A lone tryptophan marked this site, sitting on a helix late in the target's chain. The target was an N-acyl amino acid synthase from Chromatiaceae, a protein containing a FeeM catalytic core domain, and the binder was a 73-residue minibinder. All the structures and outcomes described here came from a model's predictions, and none from experiment.

The target's sequence: MTLQNPAAALDRLPAAACVAPPWSDTQGSLCEIRVNRGRTELVLELGSEGIEQRRIRDGISDLRQHVYSRKFPDVNTVRNDPYDAQSCVIFSRSPEGRVCATARIAFDGALGVPEAGLVDRLVDGYRRDGIPFAELGRFMIDDEGRGLLNAFYRAYFELGASWGIQLYLMFVPDNKVTLYKRLMDAQVATTFPDLTFGGNHPYVCMEWWLDRTRPRFFSWSGASQPDDTSAVRVRREDER

The starting binder: KEYTEEEIDALSEEFHAKLNPIFDELDAKLKATGDEEKEDEAYEAFWDAFQELIDDFVEKYGYTNAEAVINFV

That tryptophan was the target's W220. The binder's first two helices lay against it and against the target's L179, R182, L183 and R216, while the third helix and tail reached toward I141, Y153 and Y180. Each candidate was compared with the parent, the best design up to that point.

## Position 66

We began with A to L at position 66, in the binder's third helix, where alanine had no steady contact with the target. Computed binding went up, and this candidate became the parent. Leucine made no steady contact either, and the binder's V73 lost its contacts with the target's Y180, so the interface did not explain the gain.

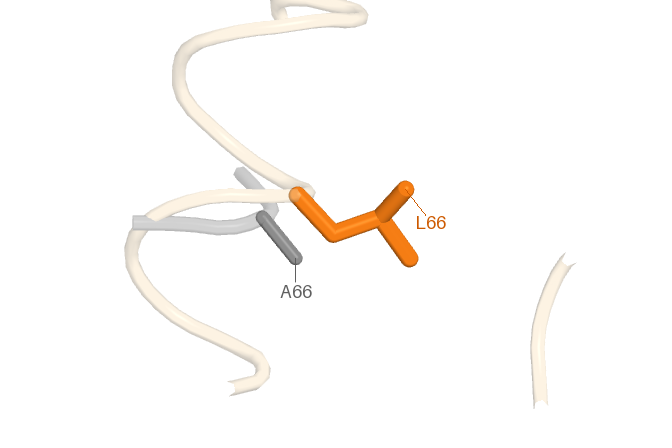
A to L at position 66, with no target residue near enough to draw; in the close-ups, old side chains are gray, new ones orange and target residues blue. In every panel, a dashed line is a polar contact in that particular model; some don't hold up in repeat predictions, and the text doesn't count them.

## Position 69

Next came V to I at position 69, where valine grazed the target's K176. Predicted binding was stronger, and the substitution was kept. Isoleucine also only grazed K176, but the binder's V73 settled against the target's Y180 again, and its N20 gained a backbone hydrogen bond with the target's R182. The larger side chain may have helped indirectly, by adjusting how the binder sat.

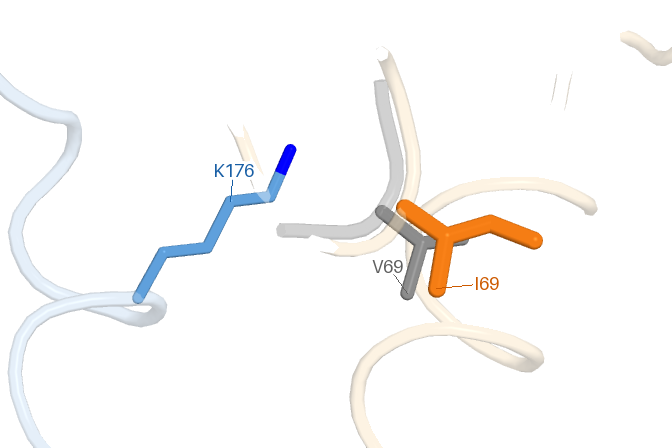
V to I at position 69, with the target's K176.

## Position 65

N to T at position 65 replaced another third-helix residue with no lasting target contact. It was predicted to be harmful. Threonine stayed clear too; the binder's V58 picked up the target's R146, while its V73 lost Y153. Threonine's branching may have suited the helix poorly.

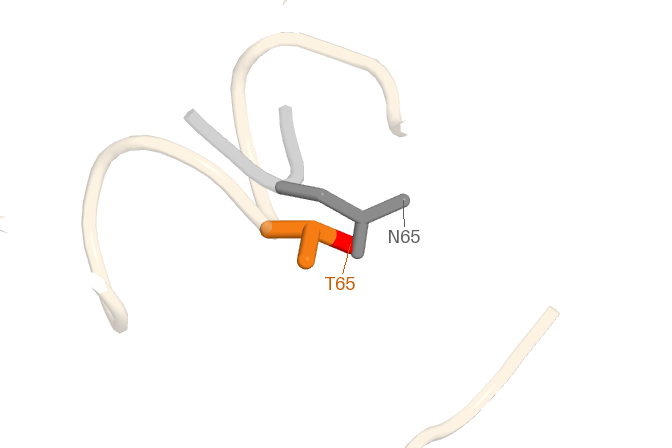
N to T at position 65, with no target residue in drawing range.

## Position 70

With I to F at position 70, we changed a residue that brushed the target's K176, L179 and Y180. Computed binding went down sharply. The ring reached the target's L149 and L179, but the binder's L19 and F50 both lost L179, and its A68 lost a backbone hydrogen bond to K176. The ring had probably crowded out its neighbors.

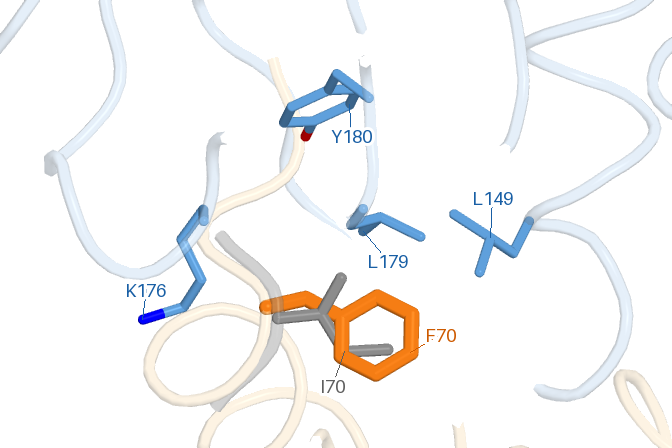
I to F at position 70, with the target's L149, K176, L179 and Y180.

## Position 67

E to D at position 67 shortened an acid that formed a salt bridge with the target's K71. The predicted effect was neutral, and the parent stayed. Aspartate lost the bridge and only skimmed the target's F139, suggesting that this charge pair contributed little.

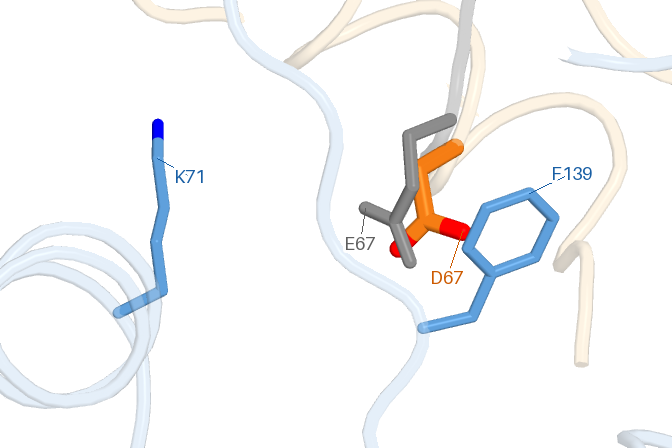
E to D at position 67, with the target's K71 and F139.

## Position 27

In the first helix, D to Y at position 27 replaced an acid paired with the target's R182 and R216. Predicted binding was far weaker, and the model could not place the binder with confidence. A small negative group between the arginines was presumably something a bulky, neutral ring could not replace.

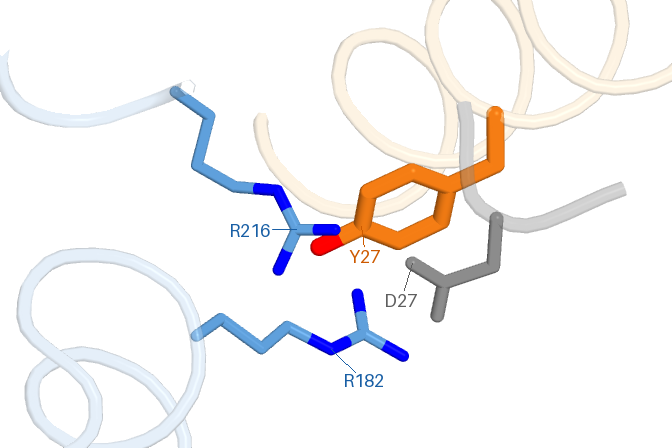
D to Y at position 27, with the target's R182 and R216.

## Position 8

The next candidate carried I to H at position 8, where isoleucine lightly touched the target's K176. The predicted effect was negative. Histidine held no steady contact, and the binder's V73 lost the target's Y153. The contacts offered no clear cause.

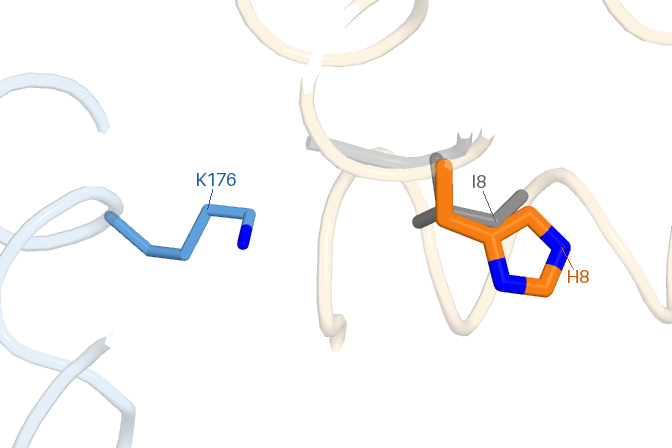
I to H at position 8, with the target's K176.

## Positions 6, 19, 43 and 46

Here we had E to D at position 6, L to M at position 19, Y to E at position 43 and F to Y at position 46. On the target, the old residues respectively grazed N200, lay against L179, covered P215 and R216, and met L183 and R216. Together the substitutions were predicted to be very harmful.

The binder's D6 hydrogen-bonded to N200, M19 added T178, and E43 formed a salt bridge with R214. But its Y46 made no steady contact, F23 lost L179 and L183, and I54 lost W220. The new polar contacts apparently could not repay the lost hydrophobic packing, though no single substitution could be blamed.

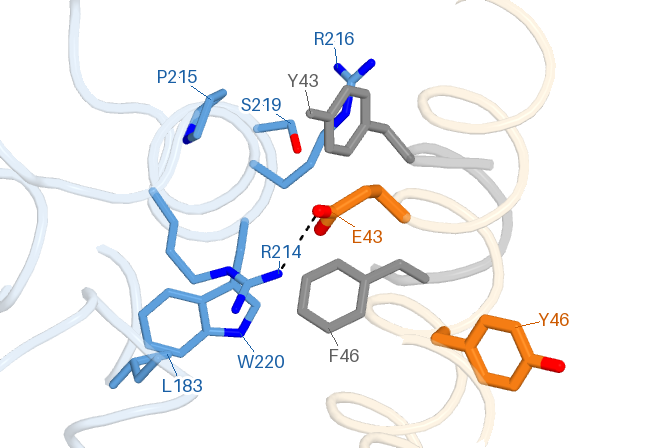
Y to E at position 43 and F to Y at position 46, with the target's L183, R214, P215, R216, S219 and W220.

## Position 50

F to D at position 50 exchanged a second-helix ring that nestled among the target's L179, L183 and W220. Computed binding went down steeply, and no reliable binding arrangement emerged. The likely cost was removing a large nonpolar surface and putting a charge against an oily patch.

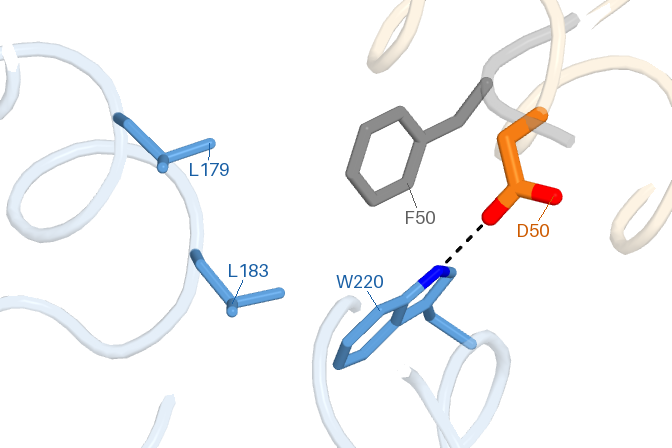
F to D at position 50, with the target's L179, L183 and W220.

## Positions 5, 26, 47 and 72

This candidate combined E to T at position 5, L to W at position 26, W to T at position 47 and F to I at position 72. The binder's E5 had skimmed the target's G199 and N200, L26 had rested on R216, W47 on W220, and F72 on F139, I141 and L149. Predicted binding was weaker.

T5 lay against G199, and T47 hydrogen-bonded to S219 and the W220 backbone. W26 lost hold of R216, and I72 traded I141 for Y153. The losses may have outweighed the gains, but the substitutions were not separated.

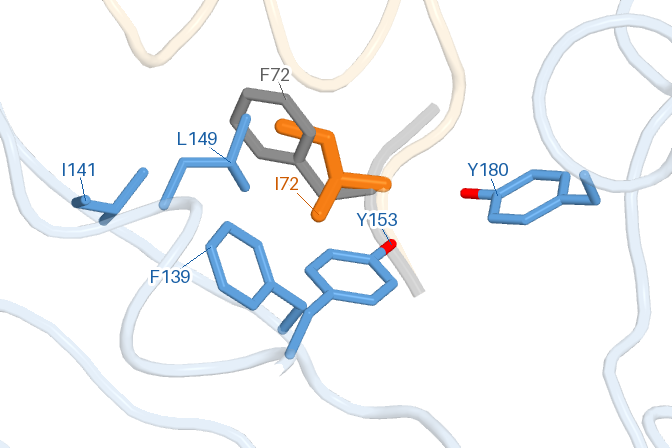
F to I at position 72, with the target's F139, I141, L149, Y153 and Y180.

## Position 30

L to F at position 30 enlarged a first-helix residue at the fringe of the target's R216. The predicted effect was negative. Phenylalanine came no closer to a firm contact, and the binder's F23 lost the target's L179. Extra bulk perhaps disturbed the helix's fit.

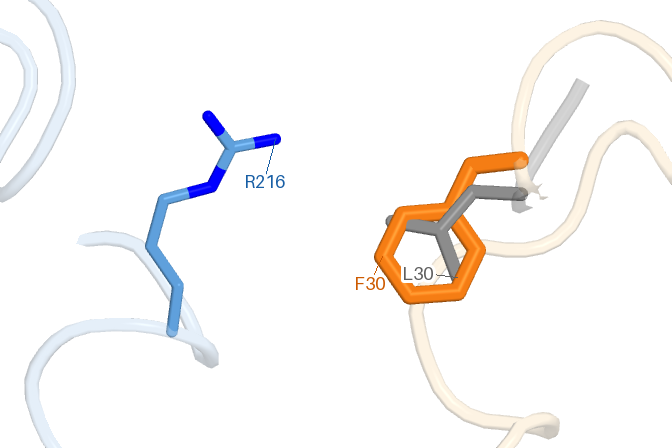
L to F at position 30, with the target's R216.

## Positions 5, 46, 63 and 69

We then had E to D at position 5, F to L at position 46, Y to F at position 63 and I to A at position 69. The binder's E5 and I69 had only light contacts, with the target's G199 and N200 and with K176 respectively. F46 lay on L183 and R216, while Y63 met I141 and R146 and hydrogen-bonded to D143 and G147.

Predicted binding was much weaker, and the binder's placement became uncertain. Shrinking the hydrophobic side chains at 46 and 69 was a plausible but untested cause.

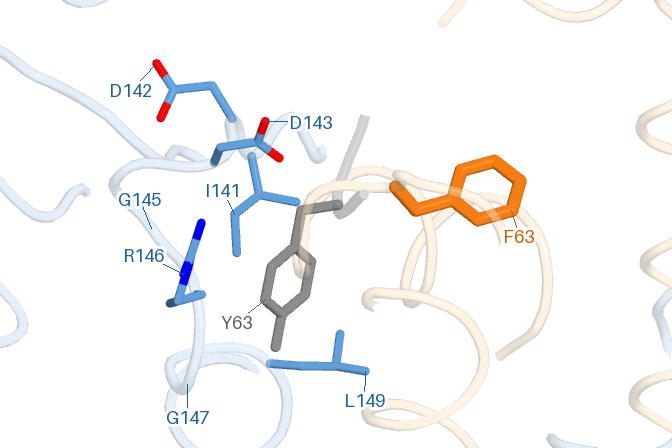
Y to F at position 63, laid onto the parent's pose, with the target's I141, D142, D143, G145, R146, G147 and L149.

## Position 12

S to K at position 12 changed a small first-helix residue just within reach of the target's N175 and K176. It was predicted to be severely harmful, and the model found no convincing way to seat the binder. A long, positive side chain beside K176 could have brought both crowding and repulsion.

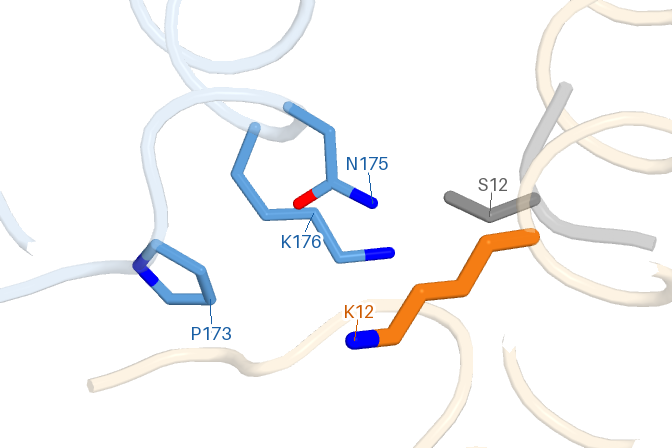
S to K at position 12, with the target's P173, N175 and K176.

## Positions 47, 64, 71 and 73

This candidate joined W to Q at position 47, T to I at position 64, N to M at position 71 and V to I at position 73. The binder's W47 had leaned on the target's W220, and T64 had brushed R70 and the loop from I141 to D143. In the tail, N71 had met P173, K176 and Y180, and V73 had met Y153, Y156, M170 and Y180. Computed binding went up, and all these substitutions passed into the new parent.

Q47 hydrogen-bonded to S219 while staying against W220, and I64 rested on the target's H66 and R70. M71 added V172, and I73 added L136 and V172, both keeping their backbone hydrogen bonds. The tail may have filled its pocket better, though its share of the gain was not isolated.

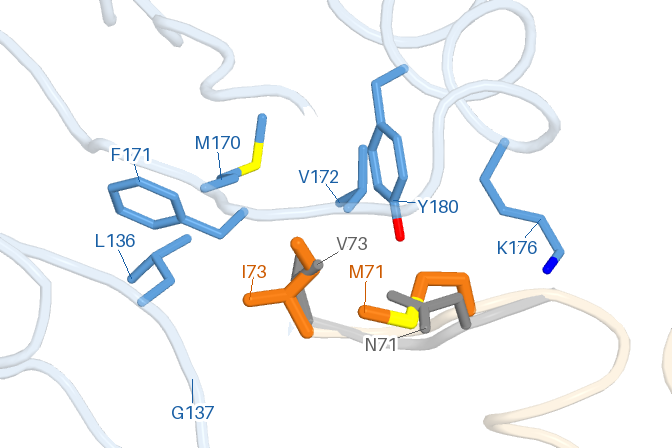
V to I at position 73 and N to M at position 71, with the target's L136, G137, M170, F171, V172, K176 and Y180.

## Position 47

Q to W at position 47 restored the original residue in place of a glutamine touching the target's S219 and W220. Predicted binding was weaker. Tryptophan kept W220 but lost S219, hydrogen bond included. So glutamine itself helped in this parent, probably by combining packing with a polar bond.

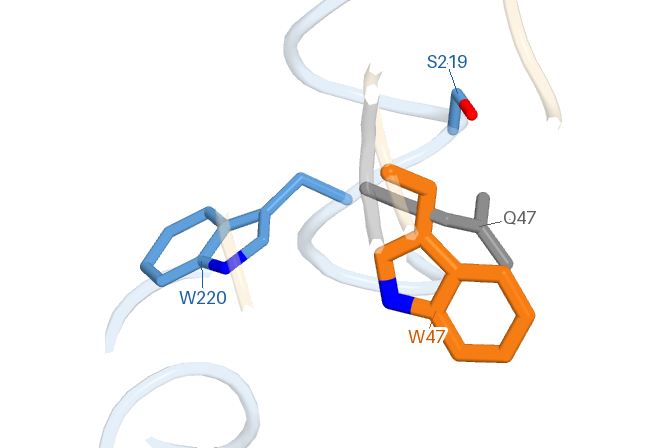
Q to W at position 47, with the target's S219 and W220.

## Leucine at position 63

Y to L at position 63 replaced a ring that lay along the target's loop from I141 to R146 and hydrogen-bonded to the G147 backbone. The substitution was predicted to be harmful. Leucine still touched the loop, with a backbone hydrogen bond to D143 instead of the G147 bond. Elsewhere, the binder's F50 lost the target's L179, I64 lost R70, and E67 lost K71. Either the ring or its hydroxyl might have been steadying the fit.

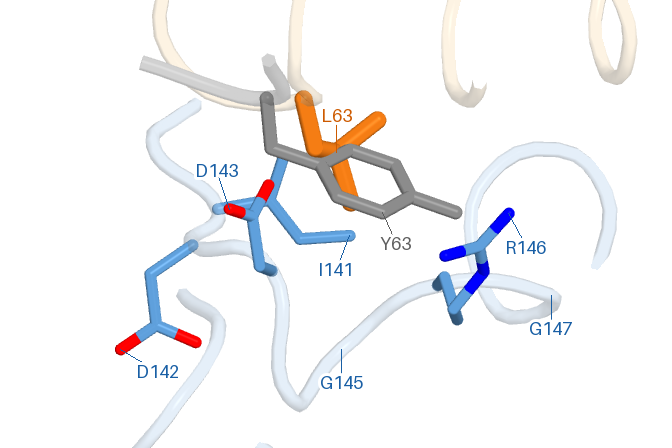
Y to L at position 63, with the target's I141, D142, D143, G145, R146 and G147.

## Phenylalanine at position 63

Y to F at position 63, this time alone, removed just the hydroxyl from that same loop-bound tyrosine. It was predicted to be harmless, and the parent was retained. Phenylalanine lost the G147 bond but kept I141 and R146 and formed a backbone hydrogen bond to D143. Compared with leucine, this suggested that the ring mattered more than the hydroxyl.

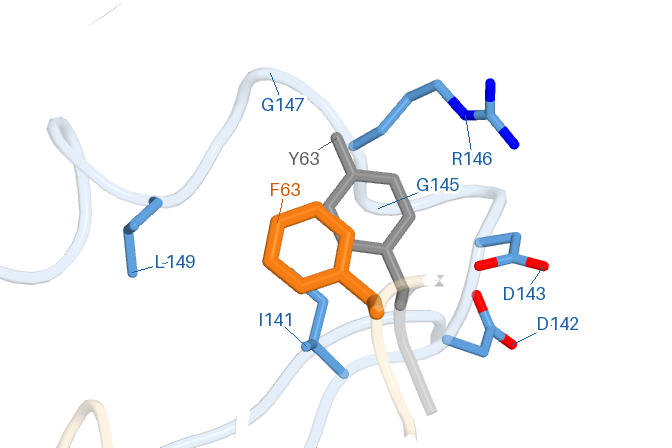
Y to F at position 63, with the target's I141, D142, D143, G145, R146, G147 and L149.

## Position 51

Q to Y at position 51 altered a second-helix residue that hydrogen-bonded to the target's W220. Computed binding went down. Tyrosine touched and hydrogen-bonded to both N150 and W220, but the binder's Q47 lost W220, L19 lost L179, and F46 lost L183. As at position 70, a new ring seemed to gain contacts at its neighbors' expense.

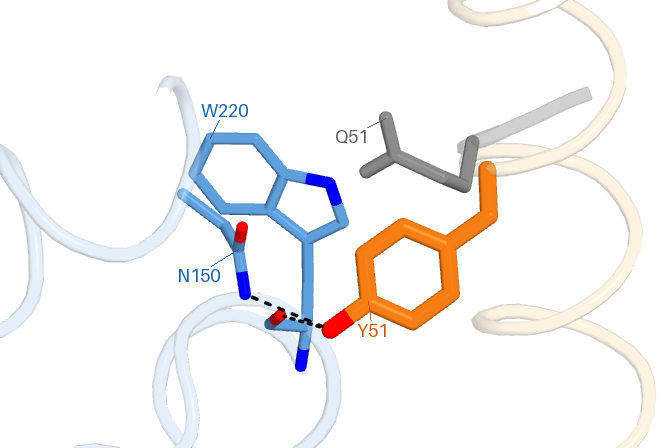
Q to Y at position 51, with the target's N150 and W220.

## What the predictions favored

The best design carried L66, I69, Q47, I64, M71 and I73. Its predicted binding was far stronger than the starting binder's, and its modelled interface was confident.

Its sequence: KEYTEEEIDALSEEFHAKLNPIFDELDAKLKATGDEEKEDEAYEAFQDAFQELIDDFVEKYGYINLEAIIMFI

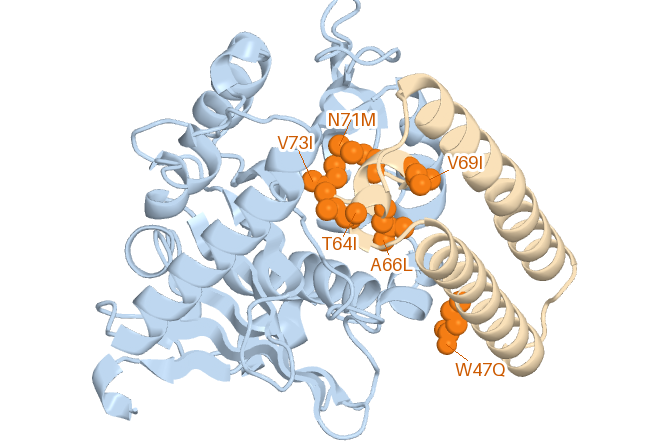
The final complex, with the target pale blue, the binder pale orange and the side chains that differ from the start as orange spheres.

The predictions favored a hydrophobic center, with the binder's F50 against the target's L179, L183 and W220, flanked by its F23 and F46. Around this they favored an acid at 27 between the target's R182 and R216, glutamines at 47 and 51 beside S219 and W220, and an aromatic ring at 63 along the I141 loop. The preferred tail was nonpolar at 71 to 73, with its backbone bonded to the target's Y153, Y156 and Y180. Leucine at 66 and isoleucine at 69 were favored despite little or no direct contact.

The predictions argued against a charge at 50, lysine at 12, threonine at 65, histidine at 8, and new rings at 27, 30, 47, 51 and 70. Added contacts were not enough when they came with the loss of packing around the target's L179, L183 and W220.